# Designing a minibinder for a DUF4406 protein

The target is a DUF4406 domain-containing protein from Gammaproteobacteria.

Target sequence: MRKKIYIAGPMSGIPEFNKPAFISKASELEQEGYIVLNPAILPNGMTWEEYMYICIPMVSVADEIYMLKGWEESKGASIEHREALSMGKSVIYEC

Starting binder: GHLSKAFSDRVTEVLKKRAGLSTKSRHLLLEFVVDLEAAADEPDRAKLFRELKKEFRERAKGHGSEPPELLKAIQLIFDEAMKDV

The predicted pose of the binder on its target:
């Protein structure tokens, strides 16, 4: 059974909502055998709260969470990180 | 953050015991924890923790039929953060 991994990281305030970084990392993780849960595939135009309502359950579904560089400055990514810790998920940090 | 592993463990316990909370309420608690962690680095963190508790208790009143359990969770998390002050 392939492990599921969620990619968390900063999006708002970055060109293209940082989607190239998420998409690139998703490709790498897929090549490593993961099923990737990638918030960057969601359409633009929702509120921050609506994105979080979708994404927090995605963290719950994942076996692991991958934290992109700069996640500490993102409130959304920090919330996802806390959820992963509270659920006992494995956390991987981009160097 | 500068909040302890004991704080992190207590947050995990509080959230696990309340797995039946709506997604909206769970999100509010997670946001409270993250804001406490950010405030923990500040010299006047006790004052900031009290201000955050007041803010999040007010926001909790808008969560339908869940306010008692949500308010209790906020208090338990706050009390644990204050042990590190």
């Amino acid at each position: 059974m392939r492990k599921k991994i969620y990619i968390a990281g900063p999006m708002s305030g970055i060109p293209e909502f940082n989607k190239p970084a998420f998409i690139s990392k998703a490709s790498e993780l897929e090549q490593e055998g993961y099923i990737v849960l990638n918030p960057a595939i969601l359409p633009n135009g929702m509120t921050w709260e609506e994105y979080m309502y979708i994404c927090i359950p995605m963290v719950s579904v994942a076996d692991e969470i991958y934290m992109l560089k700069g996640w500490e400055e993102s409130k959304g990514a920090s919330i996802e990180h806390r959820e992963a810790l509270s659920m006992g998920k494995s956390v991987i940090y981009e160097c | 953050g500068h909040l302890s592993k004991a704080f992190s463990d207590r947050v995990t316990e509080v959230l696990k015991k309340r797995a039946g909370l709506s997604t909206k309420s769970r999100h509010l608690l997670l946001e409270f924890v993250v804001d406490l962690e950010a405030a923990a680095d500040e010299p006047d963190r006790a004052k900031l923790f009290r201000e955050l508790k007041k803010e999040f208790r007010e926001r909790a009143k808008g969560h339908g039929s869940e306010p008692p359990e949500l308010l209790k969770a906020i208090q338990l998390i706050f009390d644990e953060a204050m042990k590190d002050v």

Every structure and binding outcome here is a prediction from a modeled interface, not a measurement.

## The second helix, facing target I79 and K75

V34, in the binder's second helix, rests against target S78 and I79. How should V34D rank against the starting design? Far below it, by prediction. The variant cannot be placed reliably on the target. Aspartate is close to valine in size, so the likely trouble is its charge, which is costly to pull out of water and set beside an isoleucine.

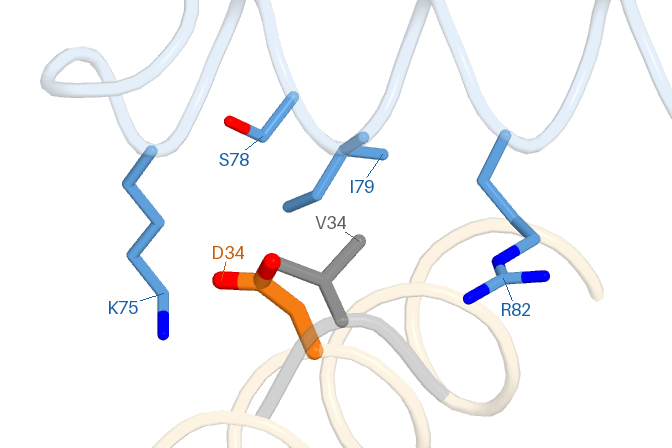
V34D with target K75, S78, I79 and R82; in the close-ups, the old side chain is gray, the new one orange and the target's residues blue. Only one of the repeated predictions is pictured each time, with dashes for its possible hydrogen bonds; the description keeps to bonds found in a majority of the models.

One turn away, binder L30 lies among target I56, I79, R82 and E83. Would L30V make a stronger or a weaker candidate? A much weaker one, the prediction suggests, with no dependable bound arrangement. Valine is still nonpolar, but it is shorter and branches next to the backbone, so it probably cannot fill the space as leucine does.

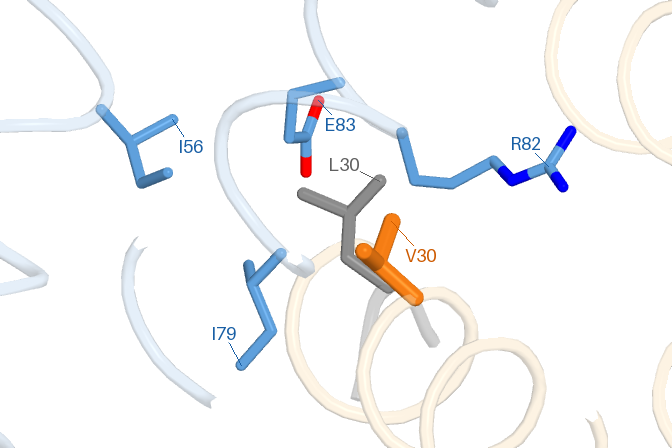
L30V with target I56, I79, R82 and E83.

Binder D35 forms a salt bridge with target K75. Would D35N help or hurt the interaction? It is predicted to hurt badly, leaving the binder's position uncertain. Asparagine keeps roughly the shape of aspartate without the charge, which suggests that attraction to the lysine is what matters here.

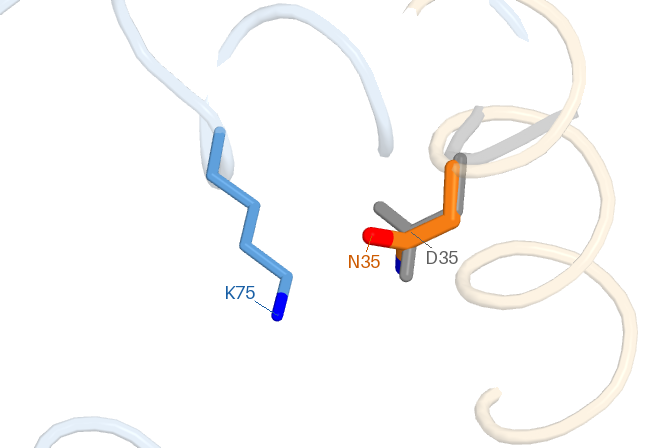
D35N with target K75.

L30E puts a carboxylate where the binder's leucine meets target I56, I79, R82 and E83. Where should it rank against the running best, still the starting design? Far lower in predicted binding, and no trustworthy complex emerges. Glutamate might pair with target R82, but it would also sit near two isoleucines and the like-charged E83, which plausibly costs more than the pairing returns.

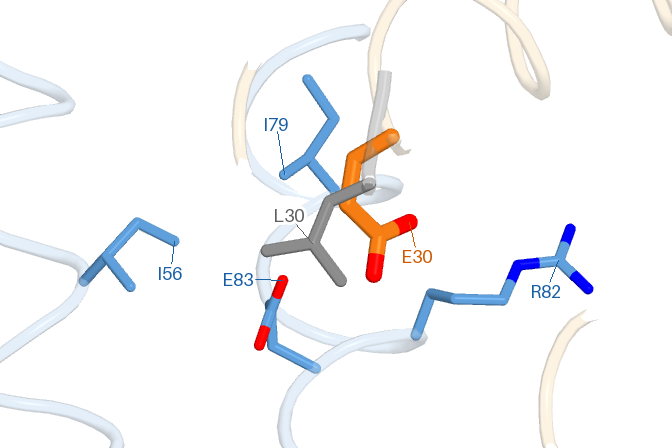
L30E with target I56, I79, R82 and E83.

## The first helix and target S86

Binder K16, in the first helix, only grazes target S86, while L71, in the fourth, has no lasting contact with the target. Is K16R/L71A a stronger or a weaker candidate? Stronger, according to the prediction, and it becomes the running best, with both substitutions carried forward.

R16 makes a hydrogen bond to the backbone of target S86, and A71 still has no regular partner on the target. Arginine's long side chain ends in several hydrogen-bond donors, which may help it reach a backbone carbonyl at the end of the target's helix. Because the substitutions come together, neither can take the credit alone.

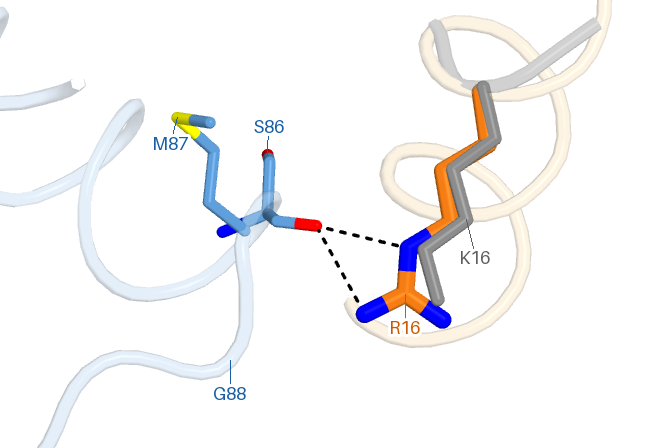
K16R with target S86, M87 and G88.

## Charged target residues along the second helix

Would L30K, which brings a positive charge to the leucine's place among target I56, I79, R82 and E83, help or hurt? It is expected to hurt greatly, and the binder finds no convincing placement. Lysine could pair with target E83, but R82 would repel it. Since both charges fare poorly, as does valine, the site seems to favor a nonpolar side chain of a particular shape.

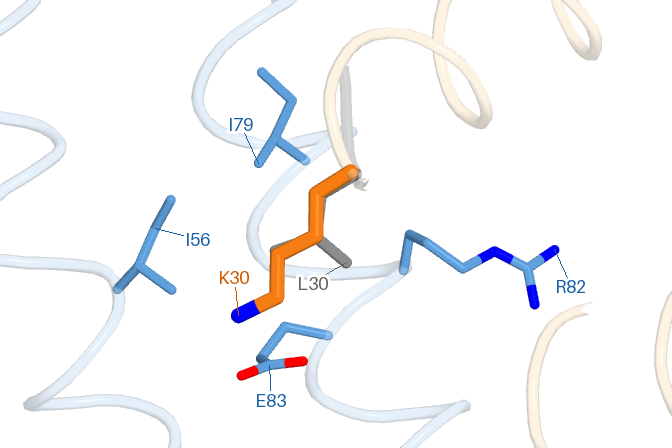
L30K, laid onto the earlier design's pose, with target I56, I79, R82 and E83.

D35Y exchanges the binder's salt-bridge partner for target K75 for an aromatic ring. How should it rank against the running best? Its computed rank is far lower, with no reliable structure to inspect. A ring can interact with a lysine, but tyrosine and asparagine both lack the negative charge, and that shared loss is the simplest explanation.

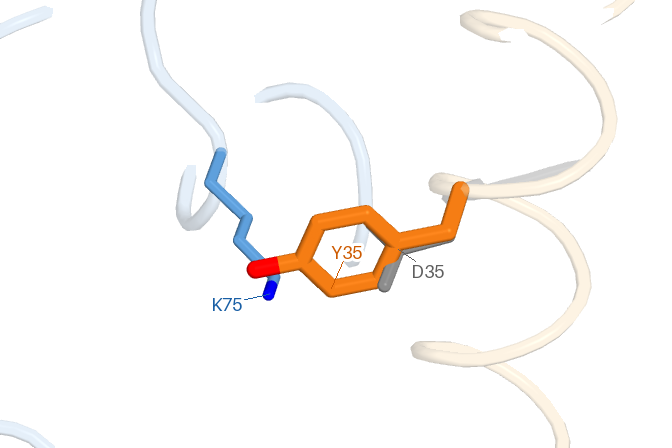
D35Y, laid onto the earlier design's pose, with target K75.

## Around target R82 and Y53

Binder V11 brushes target R82 and S86, and P67, in the fourth helix, makes no consistent contact with the target. Would V11A/P67A be a stronger or a weaker candidate? Much stronger, as modeled, and both substitutions join the running best.

A11 touches the same residues just as lightly, and A67 stays out of the interface. The gains appear nearby: target R82 now forms hydrogen bonds with binder T12 and the backbone of S8, and lies against binder L15. A smaller residue at position 11 may let the first helix settle around the arginine, while replacing proline may steady the fourth helix. This variant does not separate the two effects.

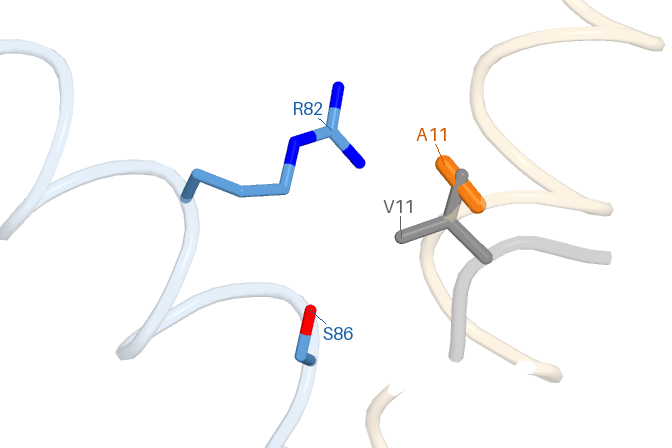
V11A with target R82 and S86.

Binder S8 now holds target R82 through both side-chain and backbone hydrogen bonds, and binder T23 sits against target Y53, I56 and P57. Would S8Y/T23L help or hurt? The prediction is that it hurts severely, and the bound arrangement becomes uncertain. Two small polar residues grow larger at once, so crowding or lost hydrogen bonds could be responsible, but the cost cannot be assigned to either site.

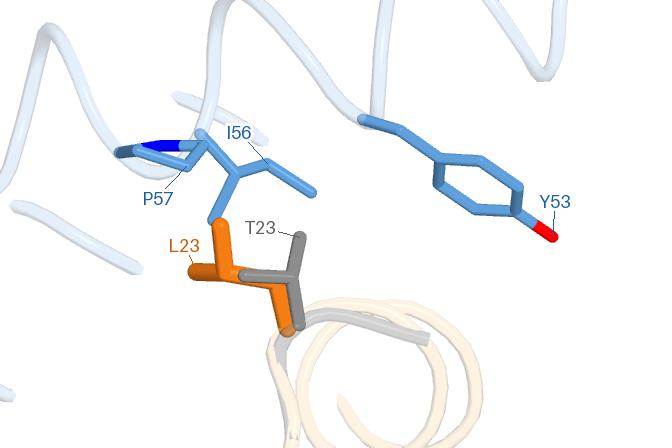
T23L, laid onto the earlier design's pose, with target Y53, I56 and P57.

L30A/F56Y trims the leucine that meets target I56, I79, R82 and E83, and adds a hydroxyl to the binder's own F56, a third-helix residue outside the interface. Where should it rank? Far below the running best in modeled binding.

A30 still touches target R82 and E83 but reaches neither isoleucine, and binder Y56 makes no lasting contact. Binder R16 gains a hydrogen bond to the backbone of target L85 and leans on S86, while binder T12, A19 and T23 lose their packing with target S86, M87 and Y53, respectively. An underfilled site at position 30 would agree with the valine result, although F56Y may contribute.

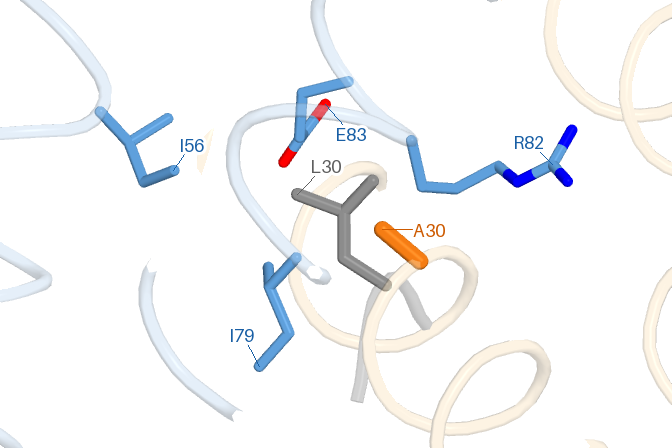
L30A with target I56, I79, R82 and E83.

## The nonpolar surface from target M52 to I79

Binder H27 is surrounded by target W48, M52, Y53, I56 and I79. Does H27I make a stronger or a weaker candidate? A stronger one, by prediction, and it is carried forward in the running best.

I27 keeps target M52, Y53 and I56 but gives up W48 and I79, and binder T23 loses touch with target I56. The gain therefore seems to lie in the kind of contact. This patch is largely nonpolar, and isoleucine can cover it without burying histidine's polar nitrogens.

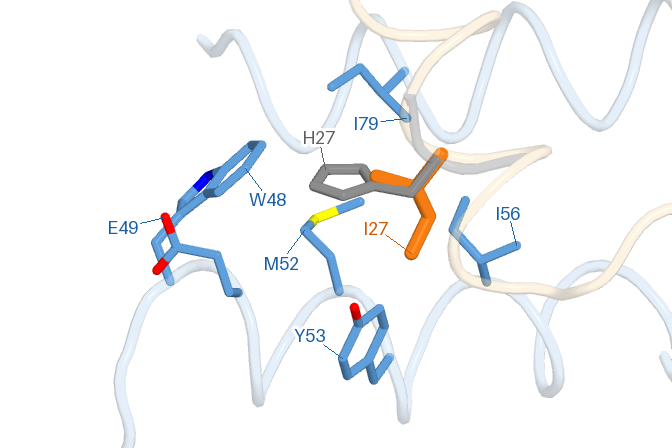
H27I with target W48, E49, M52, Y53, I56 and I79.

Binder V34 touches target S78 and I79, and binder E37 forms a salt bridge with target R82. Would V34I/E37A help or hurt? It is computed to hurt a great deal, with no well-defined complex. Alanine cannot keep the salt bridge, and isoleucine may be too bulky for valine's place. Either or both could explain the drop.

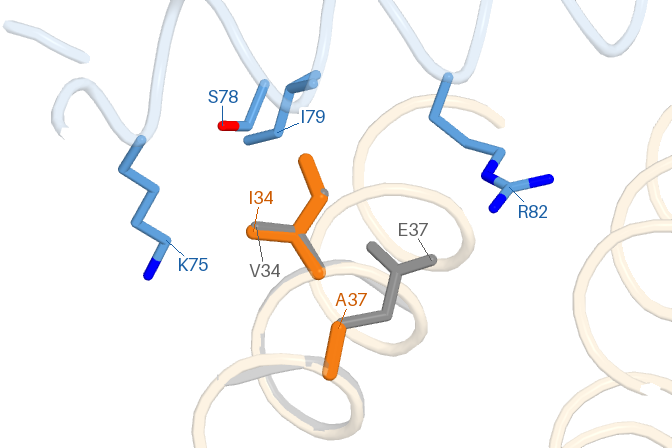
V34I/E37A, laid onto the earlier design's pose, with target K75, S78, I79 and R82.

In the running best, I27 meets target M52, Y53 and I56, while L30 meets target I79, R82 and E83. How should I27F/L30I rank against it? Below it, the prediction says.

F27 adds target W48, E49 and I79 to its neighbors, I30 keeps the leucine's partners, and binder T23 regains target I56. These contacts do not explain the decline. The large ring or the shifted branch may fit less comfortably, and touching more residues evidently need not improve predicted binding.

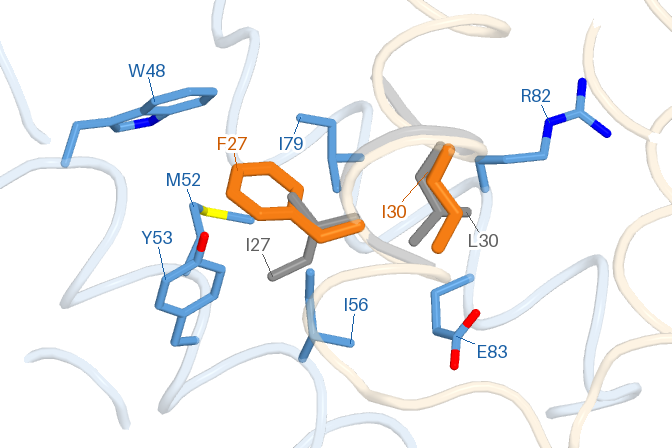
I27F/L30I with target W48, M52, Y53, I56, I79, R82 and E83.

## Polar partners for target K75 and R82

Binder E31 lies along target W48, K75 and I79 and forms a salt bridge with that lysine. Would E31M be a stronger or a weaker candidate? Weaker, as modeled. M31 retains only the contact with target W48. Glutamate probably suits this position because its carbon stem can lie against nonpolar neighbors while its charged tip pairs with target K75.

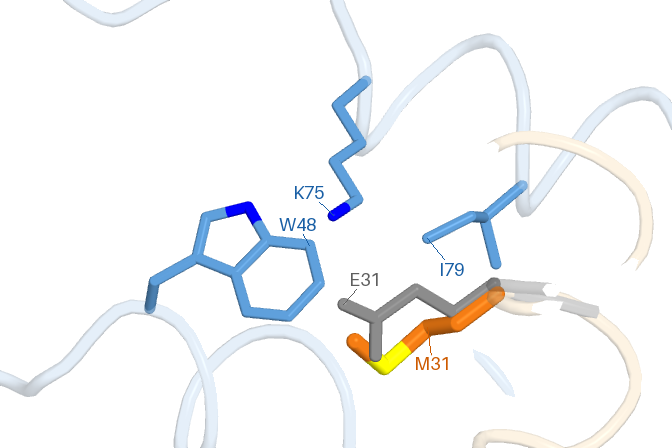
E31M with target W48, K75 and I79.

Binder A11 only skims target R82 and S86, whereas L30 nestles against target I79, R82 and E83. Would A11E/L30Q help or hurt? It is predicted to hurt sharply.

E11 forms a salt bridge with target R82. Q30 stays against target I79 and R82 and makes hydrogen bonds to E83 and S86, and binder T23 regains target I56. However, binder S8 and T12 lose their hydrogen bonds to target R82. The glutamate may draw the arginine away from those partners, and glutamine may be too polar for leucine's place, though the two changes cannot be weighed separately.

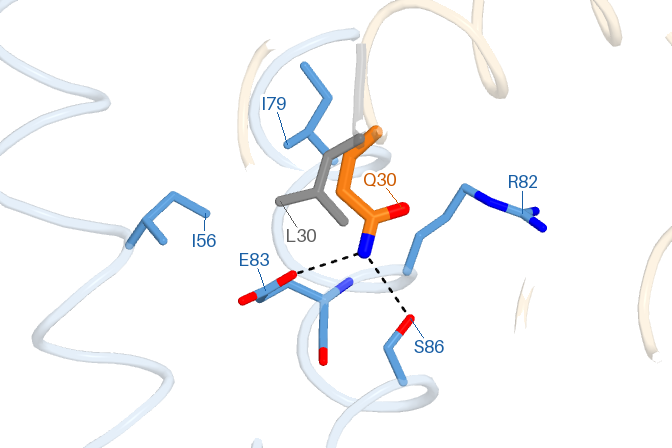
L30Q with target I56, I79, R82, E83 and S86.

S8Y/E31L replaces the binder serine that hydrogen-bonds to target R82 and the glutamate that contacts target W48, K75 and I79. Where should it rank against the running best? Far below, in predicted binding.

Y8 rests against target R82 without the serine's hydrogen bonds. L31 touches target K75 and I79 but loses W48 and the salt bridge, while binder T23 regains target I56. Both substitutions trade a polar interaction for simple packing, a plausible cost that agrees with the earlier variants at these positions, although each one's share is unknown.

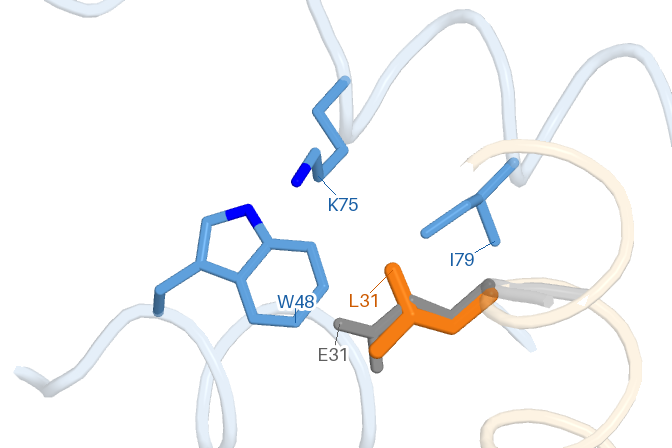
E31L with target W48, K75 and I79.

## The whole interface

The best design overall is V11A/K16R/H27I/P67A/L71A, which is predicted to bind far better than the start and has a confidently modeled interface.

Its sequence: GHLSKAFSDRATEVLRKRAGLSTKSRILLLEFVVDLEAAADEPDRAKLFRELKKEFRERAKGHGSEAPELAKAIQLIFDEAMKDV

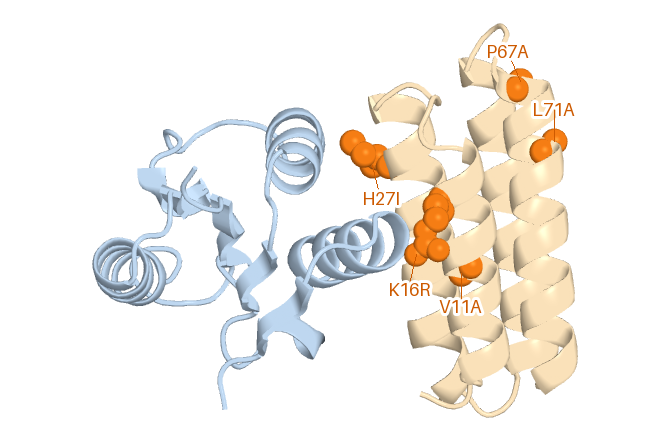
The whole final complex, with the target pale blue, the binder pale orange and the side chains that differ from the start as orange spheres.

The predictions favor a binder whose second helix presents closely fitting nonpolar side chains: isoleucine at 27 against target M52, Y53 and I56, leucine at 30 against target I79, R82 and E83, and valine at 34 against target S78 and I79. Complementary charges surround them. Acidic residues are favored at binder positions 31 and 35, both paired with target K75. Binder E37 pairs with target R82 and binder R26 with target E83, though neither is tested alone.

In the first helix, the favored design has small hydroxyl-bearing residues at 8 and 12 that hydrogen-bond to target R82, leucine at 15 beside that arginine, and arginine at 16 reaching the backbone of target S86. The support for binder R16, and for alanines at 11, 67 and 71, comes only from paired substitutions.

The predictions disfavor shortening or charging binder position 30, placing an acid at 34, and removing the negative charge at 31 or 35. With less certainty about the individual cause, they also disfavor bulky rings at 8 and 27, and new polar contacts that come at the expense of the hydrogen bonds around target R82.